Designing an antibody Fv against a DUF2642 protein

The target is a DUF2642 domain-containing protein from Paenibacillaceae, and the binder is an antibody Fv. All structures and binding outcomes here are computed predictions, and none comes from an experiment.

Target sequence: MSSTLSGDLVPLIGSEVTAVTNAFGQLTVIGTLARVGNDYILVSFTDNGFLYEIRVSFANLVYVHANP

Starting design: VH: EVQLLESGGGLVQPGGSLRLSCAASGFSSDYDGMSWVRQAPGKGLEWVSSIFSDASREYYADSVKGRFTISRDNSKNTLYLQMNSLRAEDTAVYYCARDNSYSDDDFDPFLVWGQGTTVTVSS VL: QAVLTQPASLSASPGASASLTCTLRSGISVLTKTVYWYQQKPGSPPQYLLRYLSDSDKQQGSGVPSRFSGSKDASANAGILLISGLQSEDEADYYCMILHRGKLVFGGGTKLTVL

Modelled complex:
Amino acid sequence: MSSTLSGDLVPLIGSEVTAVTNAFGQLTVIGTLARVGNDYILVSFTDNGFLYEIRVSFANLVYVHANP
Amino acid sequence: EVQLLESGGGLVQPGGSLRLSCAASGFSSDYDGMSWVRQAPGKGLEWVSSIFSDASREYYADSVKGRFTISRDNSKNTLYLQMNSLRAEDTAVYYCARDNSYSDDDFDPFLVWGQGTTVTVSS
Amino acid sequence: QAVLTQPASLSASPGASASLTCTLRSGISVLTKTVYWYQQKPGSPPQYLLRYLSDSDKQQGSGVPSRFSGSKDASANAGILLISGLQSEDEADYYCMILHRGKLVFGGGTKLTVL
Repeated sequence: MSSTLSGDLVPLIGSEVTAVTNAFGQLTVIGTLARVGNDYILVSFTDNGFLYEIRVSFANLVYVHANP
Repeated sequence: EVQLLESGGGLVQPGGSLRLSCAASGFSSDYDGMSWVRQAPGKGLEWVSSIFSDASREYYADSVKGRFTISRDNSKNTLYLQMNSLRAEDTAVYYCARDNSYSDDDFDPFLVWGQGTTVTVSS
Repeated sequence: QAVLTQPASLSASPGASASLTCTLRSGISVLTKTVYWYQQKPGSPPQYLLRYLSDSDKQQGSGVPSRFSGSKDASANAGILLISGLQSEDEADYYCMILHRGKLVFGGGTKLTVL
């Protein structure tokens, strides 16, 4: 696991992000970057009052960026 | 058992400088991130600065940006805070903290805390 | 307009429960944020208690009794620290913290008195 990727993601924790994963034929996930692990991120969002938590491994992560 | 010990606090006049140190013991292979958190007399906790495990990234609160510099020497398991252009509002107990869980799968801030070192800025 | 608001003080009886709130500013949803909790006894450094995002993503600090737990009140936009079976040693200052836009932000703290 590269510490460079995890280090670049730390400033985004708690921000709304857009993450693209190739795990499901290129799925886009928009939500709060809730946590960063050694080899994954956790993106959380609500839809109709229900909390969804999407874990994206670094292996499947195409890109992630903070939303303005 | 992880222990963090701060030093370098003292009395300084406004505009002066101090350098704080934080020695880590009880682990030598732990490369977790580290932080400084301060507490003014009778007040709450305020995050000051954090540094990534390999020192490649440094993060600062707006109130100290440009005046304080965080650094670390991983060969000595020591964290530093260089404080320049000190102001009366910088008067506080300064704690160092380790920013990870016992699990290396997660990033979690402020899991282990030192005893603190006192900085007093007065004319 | 503080990012996190905690009541300054709270009193409760031994054996009872205390519910400590940490309310997020309008425009910042508690539901998607991990809320961290710390305890500070007089004359001592803070200690990590727990974090809570959801029942499926939470962590108890090492050595922290199970009578400490986290939750959320969605209608109040607040994180909750519940302390059940209050003991005199629980008398302390309690701080919540979140990561917001890459900053680590503490609440003002609640002084819990056990009477």

Residues are numbered sequentially along each chain, not by an antibody scheme. In the starting design, heavy Phe52, Arg57 and Tyr59 of CDR-H2 lie against a short target helix running from Gly7 to Pro11. In CDR-H3, heavy Phe107 rests on target Val10 and Ile13, while heavy Asp106 forms a salt bridge with target Arg35 and a hydrogen bond with target Tyr40.

The light chain mostly covers the target's strands. CDR-L1 meets target Gly14, Thr32 and Ser44 through Thr46, and CDR-L2 gathers around target Glu53. CDR-L3 makes backbone hydrogen bonds with target Pro11 and Ile13. From the framework, light Arg51 lies against target Arg35, although both are positive.

1. The first round tests heavy D105T in CDR-H3, where the aspartate shares a backbone-to-backbone hydrogen bond with target Asn38. Predicted binding is essentially unchanged, so the starting design remains the incumbent, the best design so far. Threonine only grazes target Gly37 and Asn38, while heavy Arg57 gains a hydrogen bond to the backbone of target Thr4. The loss and the gain may offset each other.

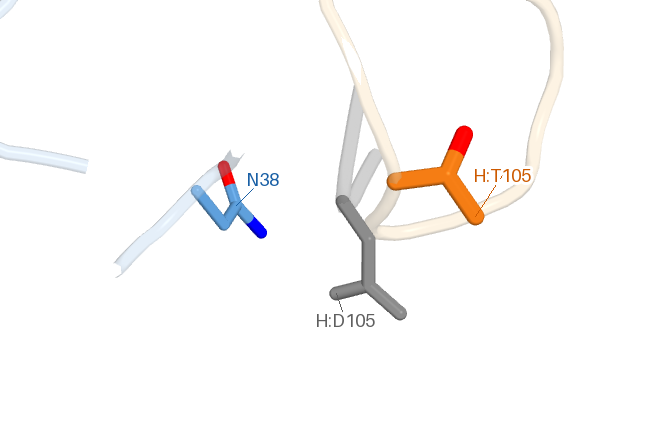
Heavy D105T beside target Asn38, with the old side chain in gray, the new one in orange and the target in blue. Here and below, any dashes link polar atoms that lie close in one sampled model; only those that persist from model to model count as bonds in the text.

2. Light T32Q, L53K and R101W enter together. Light Thr32 hydrogen-bonds to target Thr32, sits against target Thr32, Ser44 and Phe45, and has a backbone hydrogen bond to that serine. Light Leu53 touches target Glu53, and light Arg101 skims target Pro11 and Ile13 through Ser15. The variant comes out far behind in the prediction. It cannot be placed reliably on the target. Larger side chains may crowd the interface, but no single mutation can be blamed.

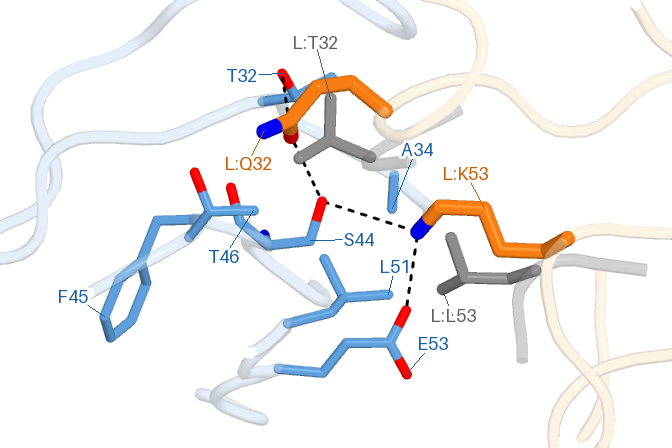
Light T32Q and L53K with target Thr32, Ser44, Phe45, Glu53 and their neighbors.

3. Light R101Q alone replaces the CDR-L3 arginine that skims the target around Ile13. The calculation shows no real preference, and the incumbent stays. Glutamine makes similarly faint contact with target Pro11, Ile13 and Ser15, which suggests that the positive charge contributes little here.

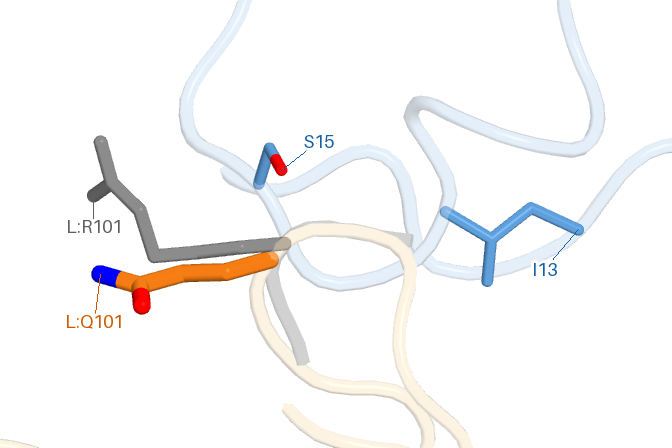
Light R101Q near target Ile13 and Ser15.

4. This round combines light T32V, T34N and G102I. Light Thr32 sits on target Thr32, Ser44 and Phe45, light Thr34 brushes target Ala34 and Arg35, and light Gly102 bonds backbone to backbone with target Pro11 and Ile13. Predicted binding is greatly reduced, and no dependable structure emerges. A branched side chain in place of glycine could obstruct the close approach of the backbones, though the other mutations may also be responsible.

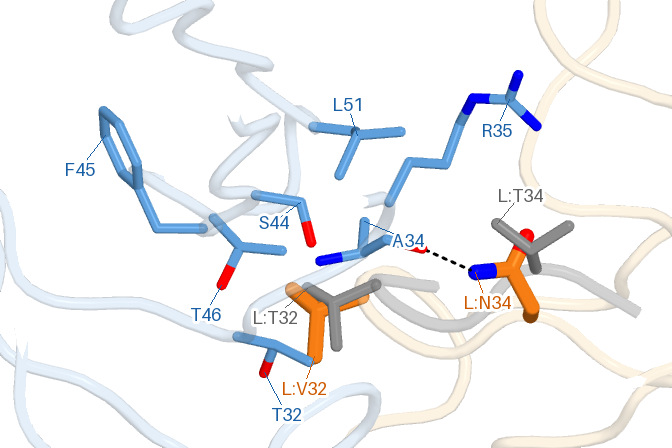
Light T32V and T34N with target residues including Thr32, Ala34, Arg35 and Ser44.

5. Heavy D104M alters a CDR-H3 residue that has a backbone hydrogen bond to target Asn38. The variant finishes about level with the incumbent in the prediction and is not kept. Methionine finds no lasting contact with the target, so neither that bond nor the negative charge appears essential.

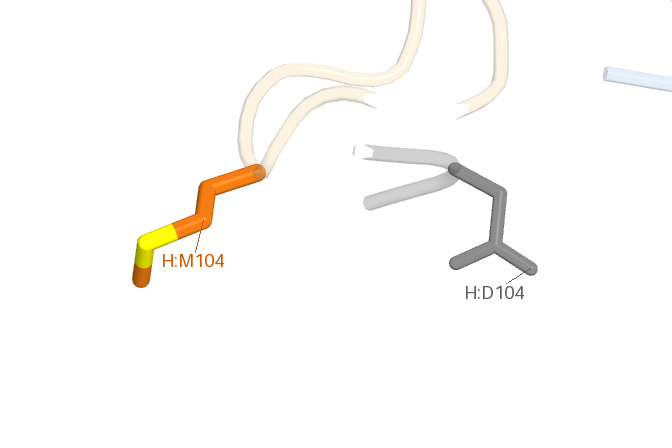
Heavy D104M, with the old binder superimposed on the new pose and no target residue near enough to draw.

6. Heavy F107Y adds a hydroxyl to the ring that rests on target Val10 and Ile13, at a position whose backbone pairs with that of target Val36. Predicted binding is improved, and the variant becomes the incumbent. Tyrosine keeps the same packing and backbone bond, so the contacts do not explain the gain. In general, tyrosine preserves an aromatic face while offering a more polar tip, which may suit a partly exposed site.

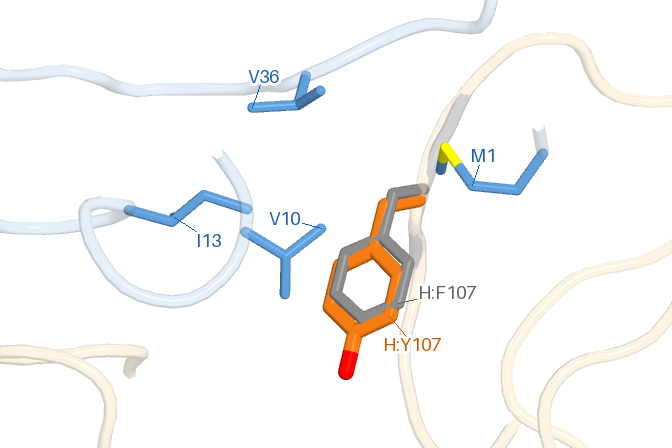
Heavy F107Y with target Met1, Val10, Ile13 and Val36.

7. Heavy Y31F and Y107K are tested with light T32P. Heavy Tyr31 just reaches target Met1, heavy Tyr107 covers target Val10 and Ile13, and light Thr32 hydrogen-bonds to target Thr32 and Ser44. The calculation strongly disfavors the set and gives no trustworthy pose. Lysine puts a charge at a hydrophobic patch, and proline restricts the backbone and lacks an amide hydrogen. Either could hurt, but their effects are not separated here.

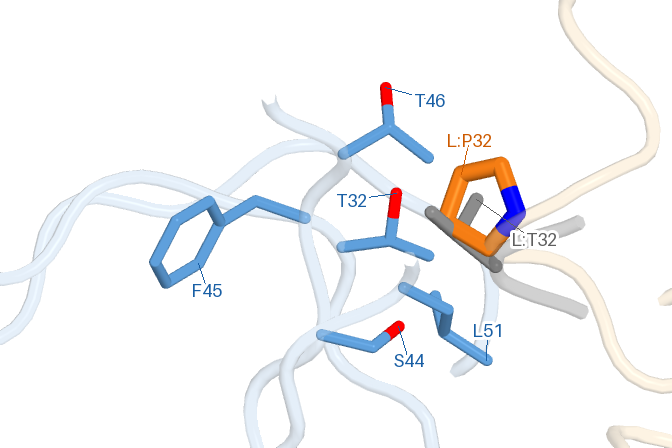
Light T32P with target Thr32, Ser44, Phe45, Thr46 and Leu51.

8. Light S54A removes the hydroxyl from a CDR-L2 serine that hydrogen-bonds to target Glu53. The mutation is predicted to destabilize the complex. Alanine loses the bond and makes only glancing contact with target Leu51. Because the two side chains are close in size, the likely cost is the missing donor for the target's carboxylate.

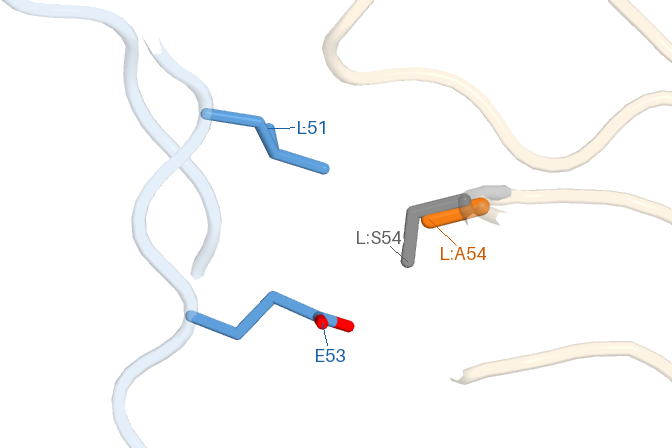
Light S54A beside target Leu51 and Glu53.

9. Heavy R57K and Y107R accompany light G102M. In the incumbent, heavy Arg57 forms a salt bridge with target Asp8, heavy Tyr107 lies on target Val10 and Ile13, and light Gly102 pairs with the backbone of target Pro11. Predicted binding falls sharply, with no reliable arrangement of the complex. Losing the aromatic ring and adding bulk at the glycine are both plausible causes, and a changed salt bridge cannot be excluded.

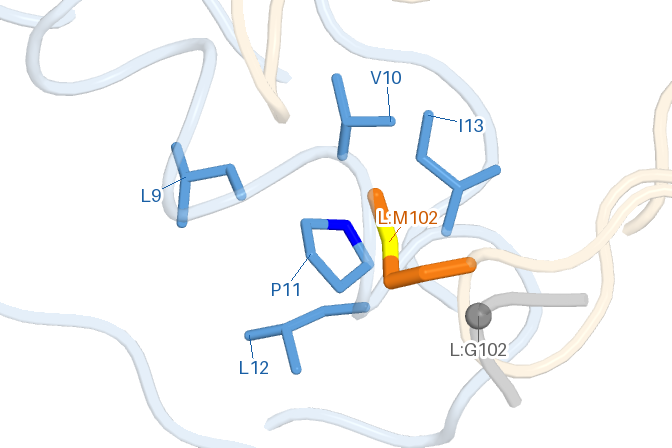
Light G102M, with the variant superimposed on the earlier design's pose, beside target Leu9 through Ile13.

10. Light T34R replaces a CDR-L1 threonine that, in the incumbent, hydrogen-bonds to the backbone of target Ala34. This single mutation puts the design far behind in the prediction. Its placement is too uncertain to show new contacts. Arginine is probably too long for the site, and it would bring another positive charge near target Arg35.

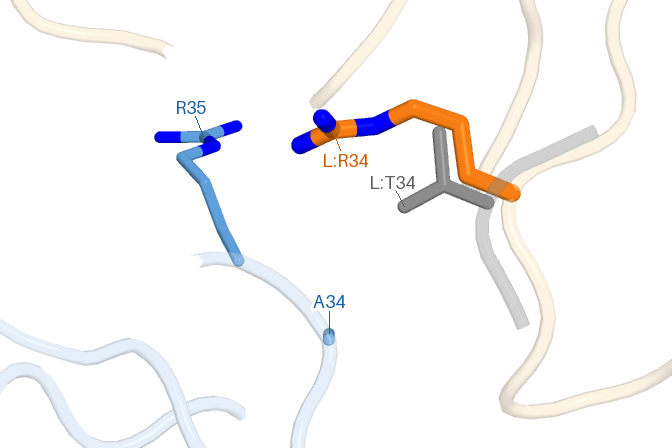
Light T34R with target Ala34 and Arg35.

11. Light D57L changes an aspartate with mixed surroundings: it forms a salt bridge with target Arg35 but lies near the negative target Glu53. The mutation is predicted to destabilize the complex severely. Leucine settles against target Leu42 and Glu53, and heavy Asp105 gains packing with target Asn38. However, light Thr34 loses its bond to target Ala34, and light Leu53 leaves target Glu53. A bulky nonpolar group seems to disturb its neighbors while offering nothing in place of the salt bridge.

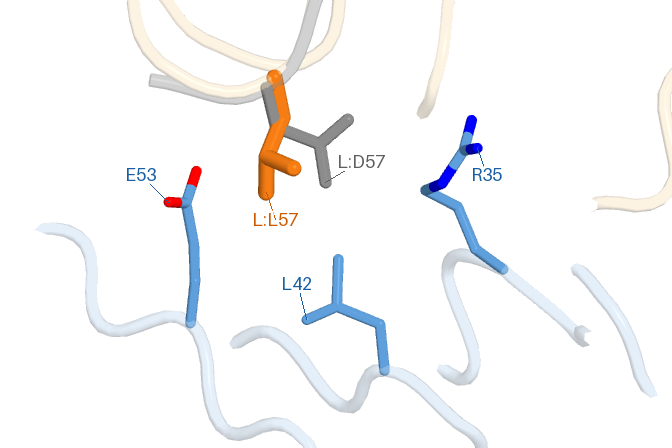
Light D57L with target Arg35, Leu42 and Glu53.

12. Light K33A shortens a lysine that hydrogen-bonds to the backbone of target Gly14 and lies along target Gly14 and Thr32. Predicted binding is about the same, and the incumbent is retained. Alanine has no persistent target contact, but light Arg101 gains a backbone bond with target Ile13. That bond may compensate, or the lysine's contacts may be worth little.

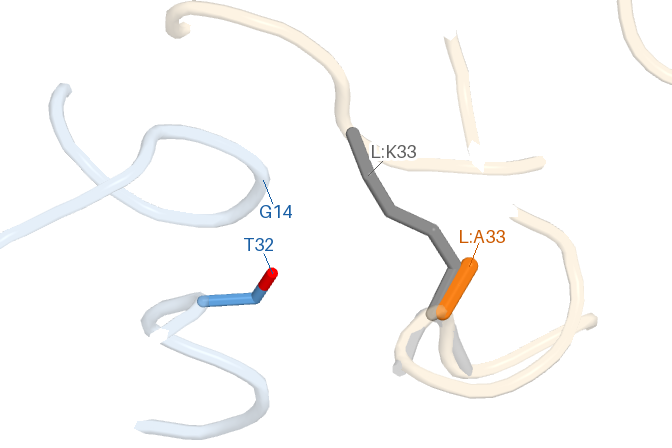
Light K33A near target Gly14 and Thr32.

13. Light L53I exchanges the leucine against target Glu53 for its isomer. The variant comes out behind in the prediction. Isoleucine still touches target Glu53, and heavy Asp105 gains packing with target Asn38, but light Ser56 loses its bond to the glutamate and light Lys33 comes off target Thr32. Branching closer to the backbone may shift the way the light-chain loops sit.

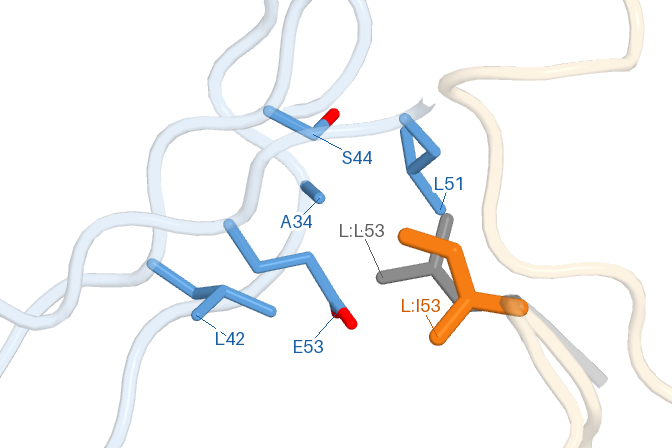
Light L53I with target Ala34, Leu42, Ser44, Leu51 and Glu53.

14. Heavy Y107R is now made alone, replacing the tyrosine that covers target Val10 and Ile13 and bonds to the backbone of target Val36. Predicted binding is reduced. Arginine gives up those contacts to lie on target Gly37 and hydrogen-bond to target Asn38. Heavy Tyr59 picks up target Val10 and CDR-L3 gains backbone bonds to target Ile13, while light Thr34 and Ser56 lose their hydrogen bonds. The hydrophobic patch apparently prefers a ring. The loss is milder than in round 9, suggesting that the other mutations there added to the damage.

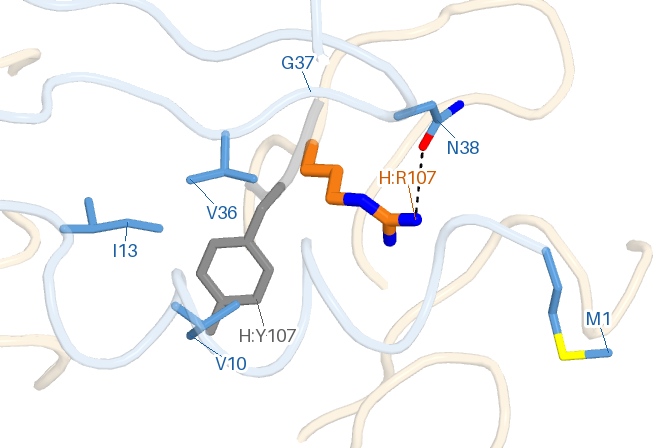
Heavy Y107R with target Met1, Val10, Ile13 and Val36 through Asn38.

15. Light L53Y puts an aromatic ring in place of the leucine touching target Glu53. It is heavily disfavored by the calculation, which yields no credible bound structure. Taken with the isoleucine result, this suggests a site sensitive to both size and shape.

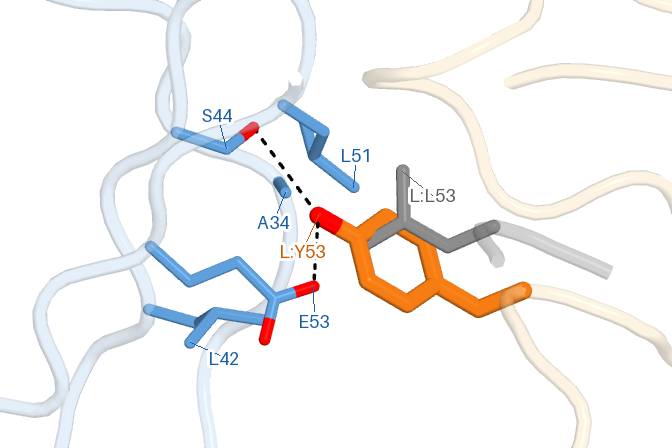
Light L53Y with target Ala34, Leu42, Ser44, Leu51 and Glu53.

16. Light T32V swaps a hydroxyl for a methyl on the residue that hydrogen-bonds to target Thr32 and sits against target Ser44 and Phe45. Predicted binding holds roughly steady, and the incumbent stays. Valine loses the side-chain bond but keeps the packing and the backbone bond to target Ser44. Light Lys33 loses its packing, and light Gly102 its bond to target Pro11. Shape seems to matter more than the hydroxyl, so this mutation alone is unlikely to explain round 4.

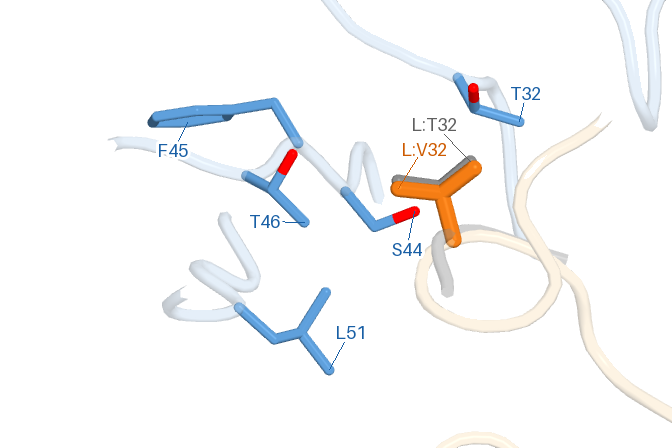
Light T32V with target Thr32, Ser44, Phe45, Thr46 and Leu51.

17. Light D57S returns to the aspartate that pairs with target Arg35 and lies near target Glu53. The mutation is predicted to stabilize the complex, and it joins heavy F107Y in the incumbent. Serine only brushes target Arg35, Leu42 and Glu53, but the arginine gains a salt bridge from heavy Asp108 and a hydrogen bond from light Tyr36. Leucine also removes the repulsion with target Glu53, so that relief alone cannot be the explanation. More likely, a small polar residue relieves it while leaving room for other partners to reach target Arg35.

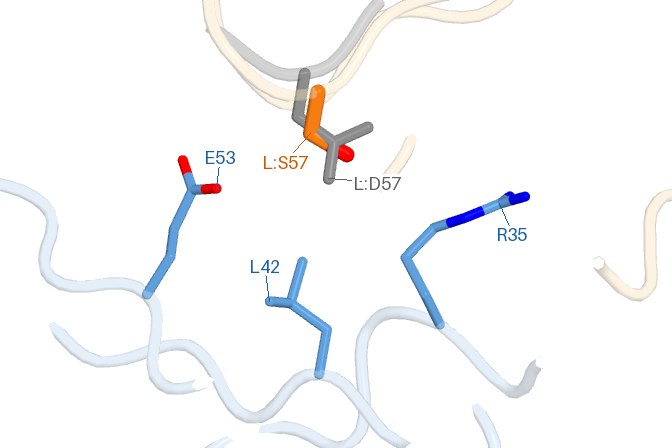
Light D57S with target Arg35, Leu42 and Glu53.

18. Heavy Y31S is combined with light R101K and L104A. Heavy Tyr31 grazes target Met1 and Ser2, light Arg101 skims the target around Ile13, and light Leu104 has no consistent target contact. The combination comes out ahead in the prediction and becomes the incumbent. Heavy Ser31 makes a backbone-to-backbone bond with target Met1, light Lys101 stays peripheral, and light Ala104 remains out of steady contact. Light Gly102 regains its bond to target Ile13, while light Leu53 loses its packing with target Glu53. The added backbone bonds may account for the gain, but no one mutation can take the credit.

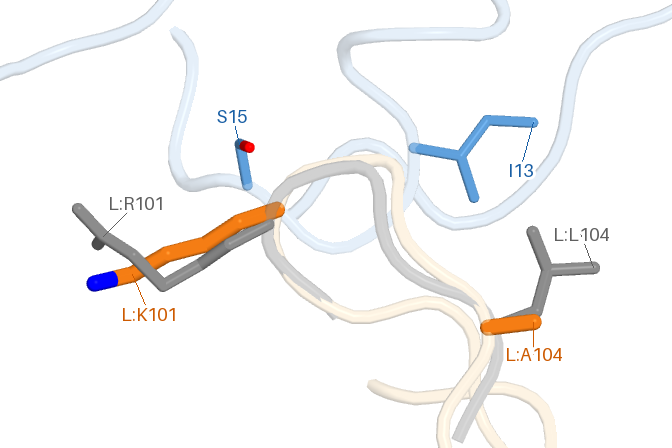
Light R101K and L104A with target Ile13 and Ser15.

The best design overall carries heavy Y31S and F107Y with light D57S, R101K and L104A. Its predicted binding is greatly improved over the start, and its interface is modelled with confidence.

Final design: VH: EVQLLESGGGLVQPGGSLRLSCAASGFSSDSDGMSWVRQAPGKGLEWVSSIFSDASREYYADSVKGRFTISRDNSKNTLYLQMNSLRAEDTAVYYCARDNSYSDDDYDPFLVWGQGTTVTVSS VL: QAVLTQPASLSASPGASASLTCTLRSGISVLTKTVYWYQQKPGSPPQYLLRYLSDSSKQQGSGVPSRFSGSKDASANAGILLISGLQSEDEADYYCMILHKGKAVFGGGTKLTVL

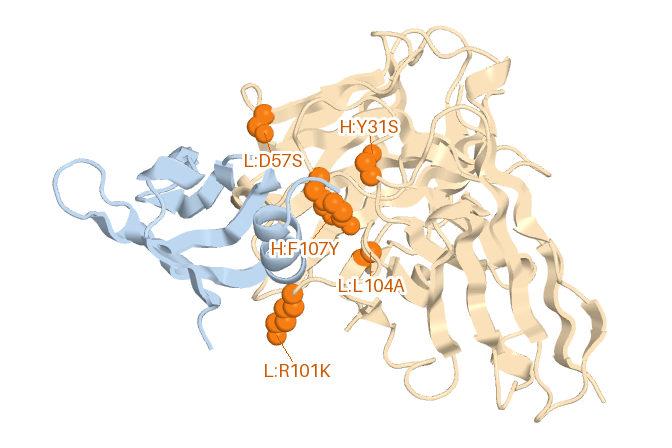
The whole final complex, with the target in pale blue, the binder in pale orange and the side chains that differ from the start as orange spheres.

Against this target, the predictions favor an aromatic side chain at heavy position 107, covering target Val10 and Ile13 while its backbone pairs with target Val36. Tyrosine is preferred to phenylalanine, and arginine is disfavored. Around target Arg35, the favored arrangement has acidic and polar partners, heavy Asp106 and Asp108 and light Tyr36, with a small polar serine at light position 57. Leucine there, or arginine in place of light Thr34, carries a large predicted penalty.

Near target Glu53, the calculation favors a hydroxyl donor at light position 54, accompanied by light Ser56, and prefers leucine at light position 53 to isoleucine or tyrosine. Light position 32 accepts a compact branched residue, threonine or valine, against target Thr32, Ser44 and Phe45. Keeping light Gly102 for its backbone bonds is prudent, although it is replaced only in combinations. Heavy positions 104 and 105 and light positions 33 and 101 tolerate the single mutations tried. Overall, the predictions favor preserving the aromatic patch, giving the target's charged residues polar partners, and avoiding extra bulk where the light chain lies close to the strands.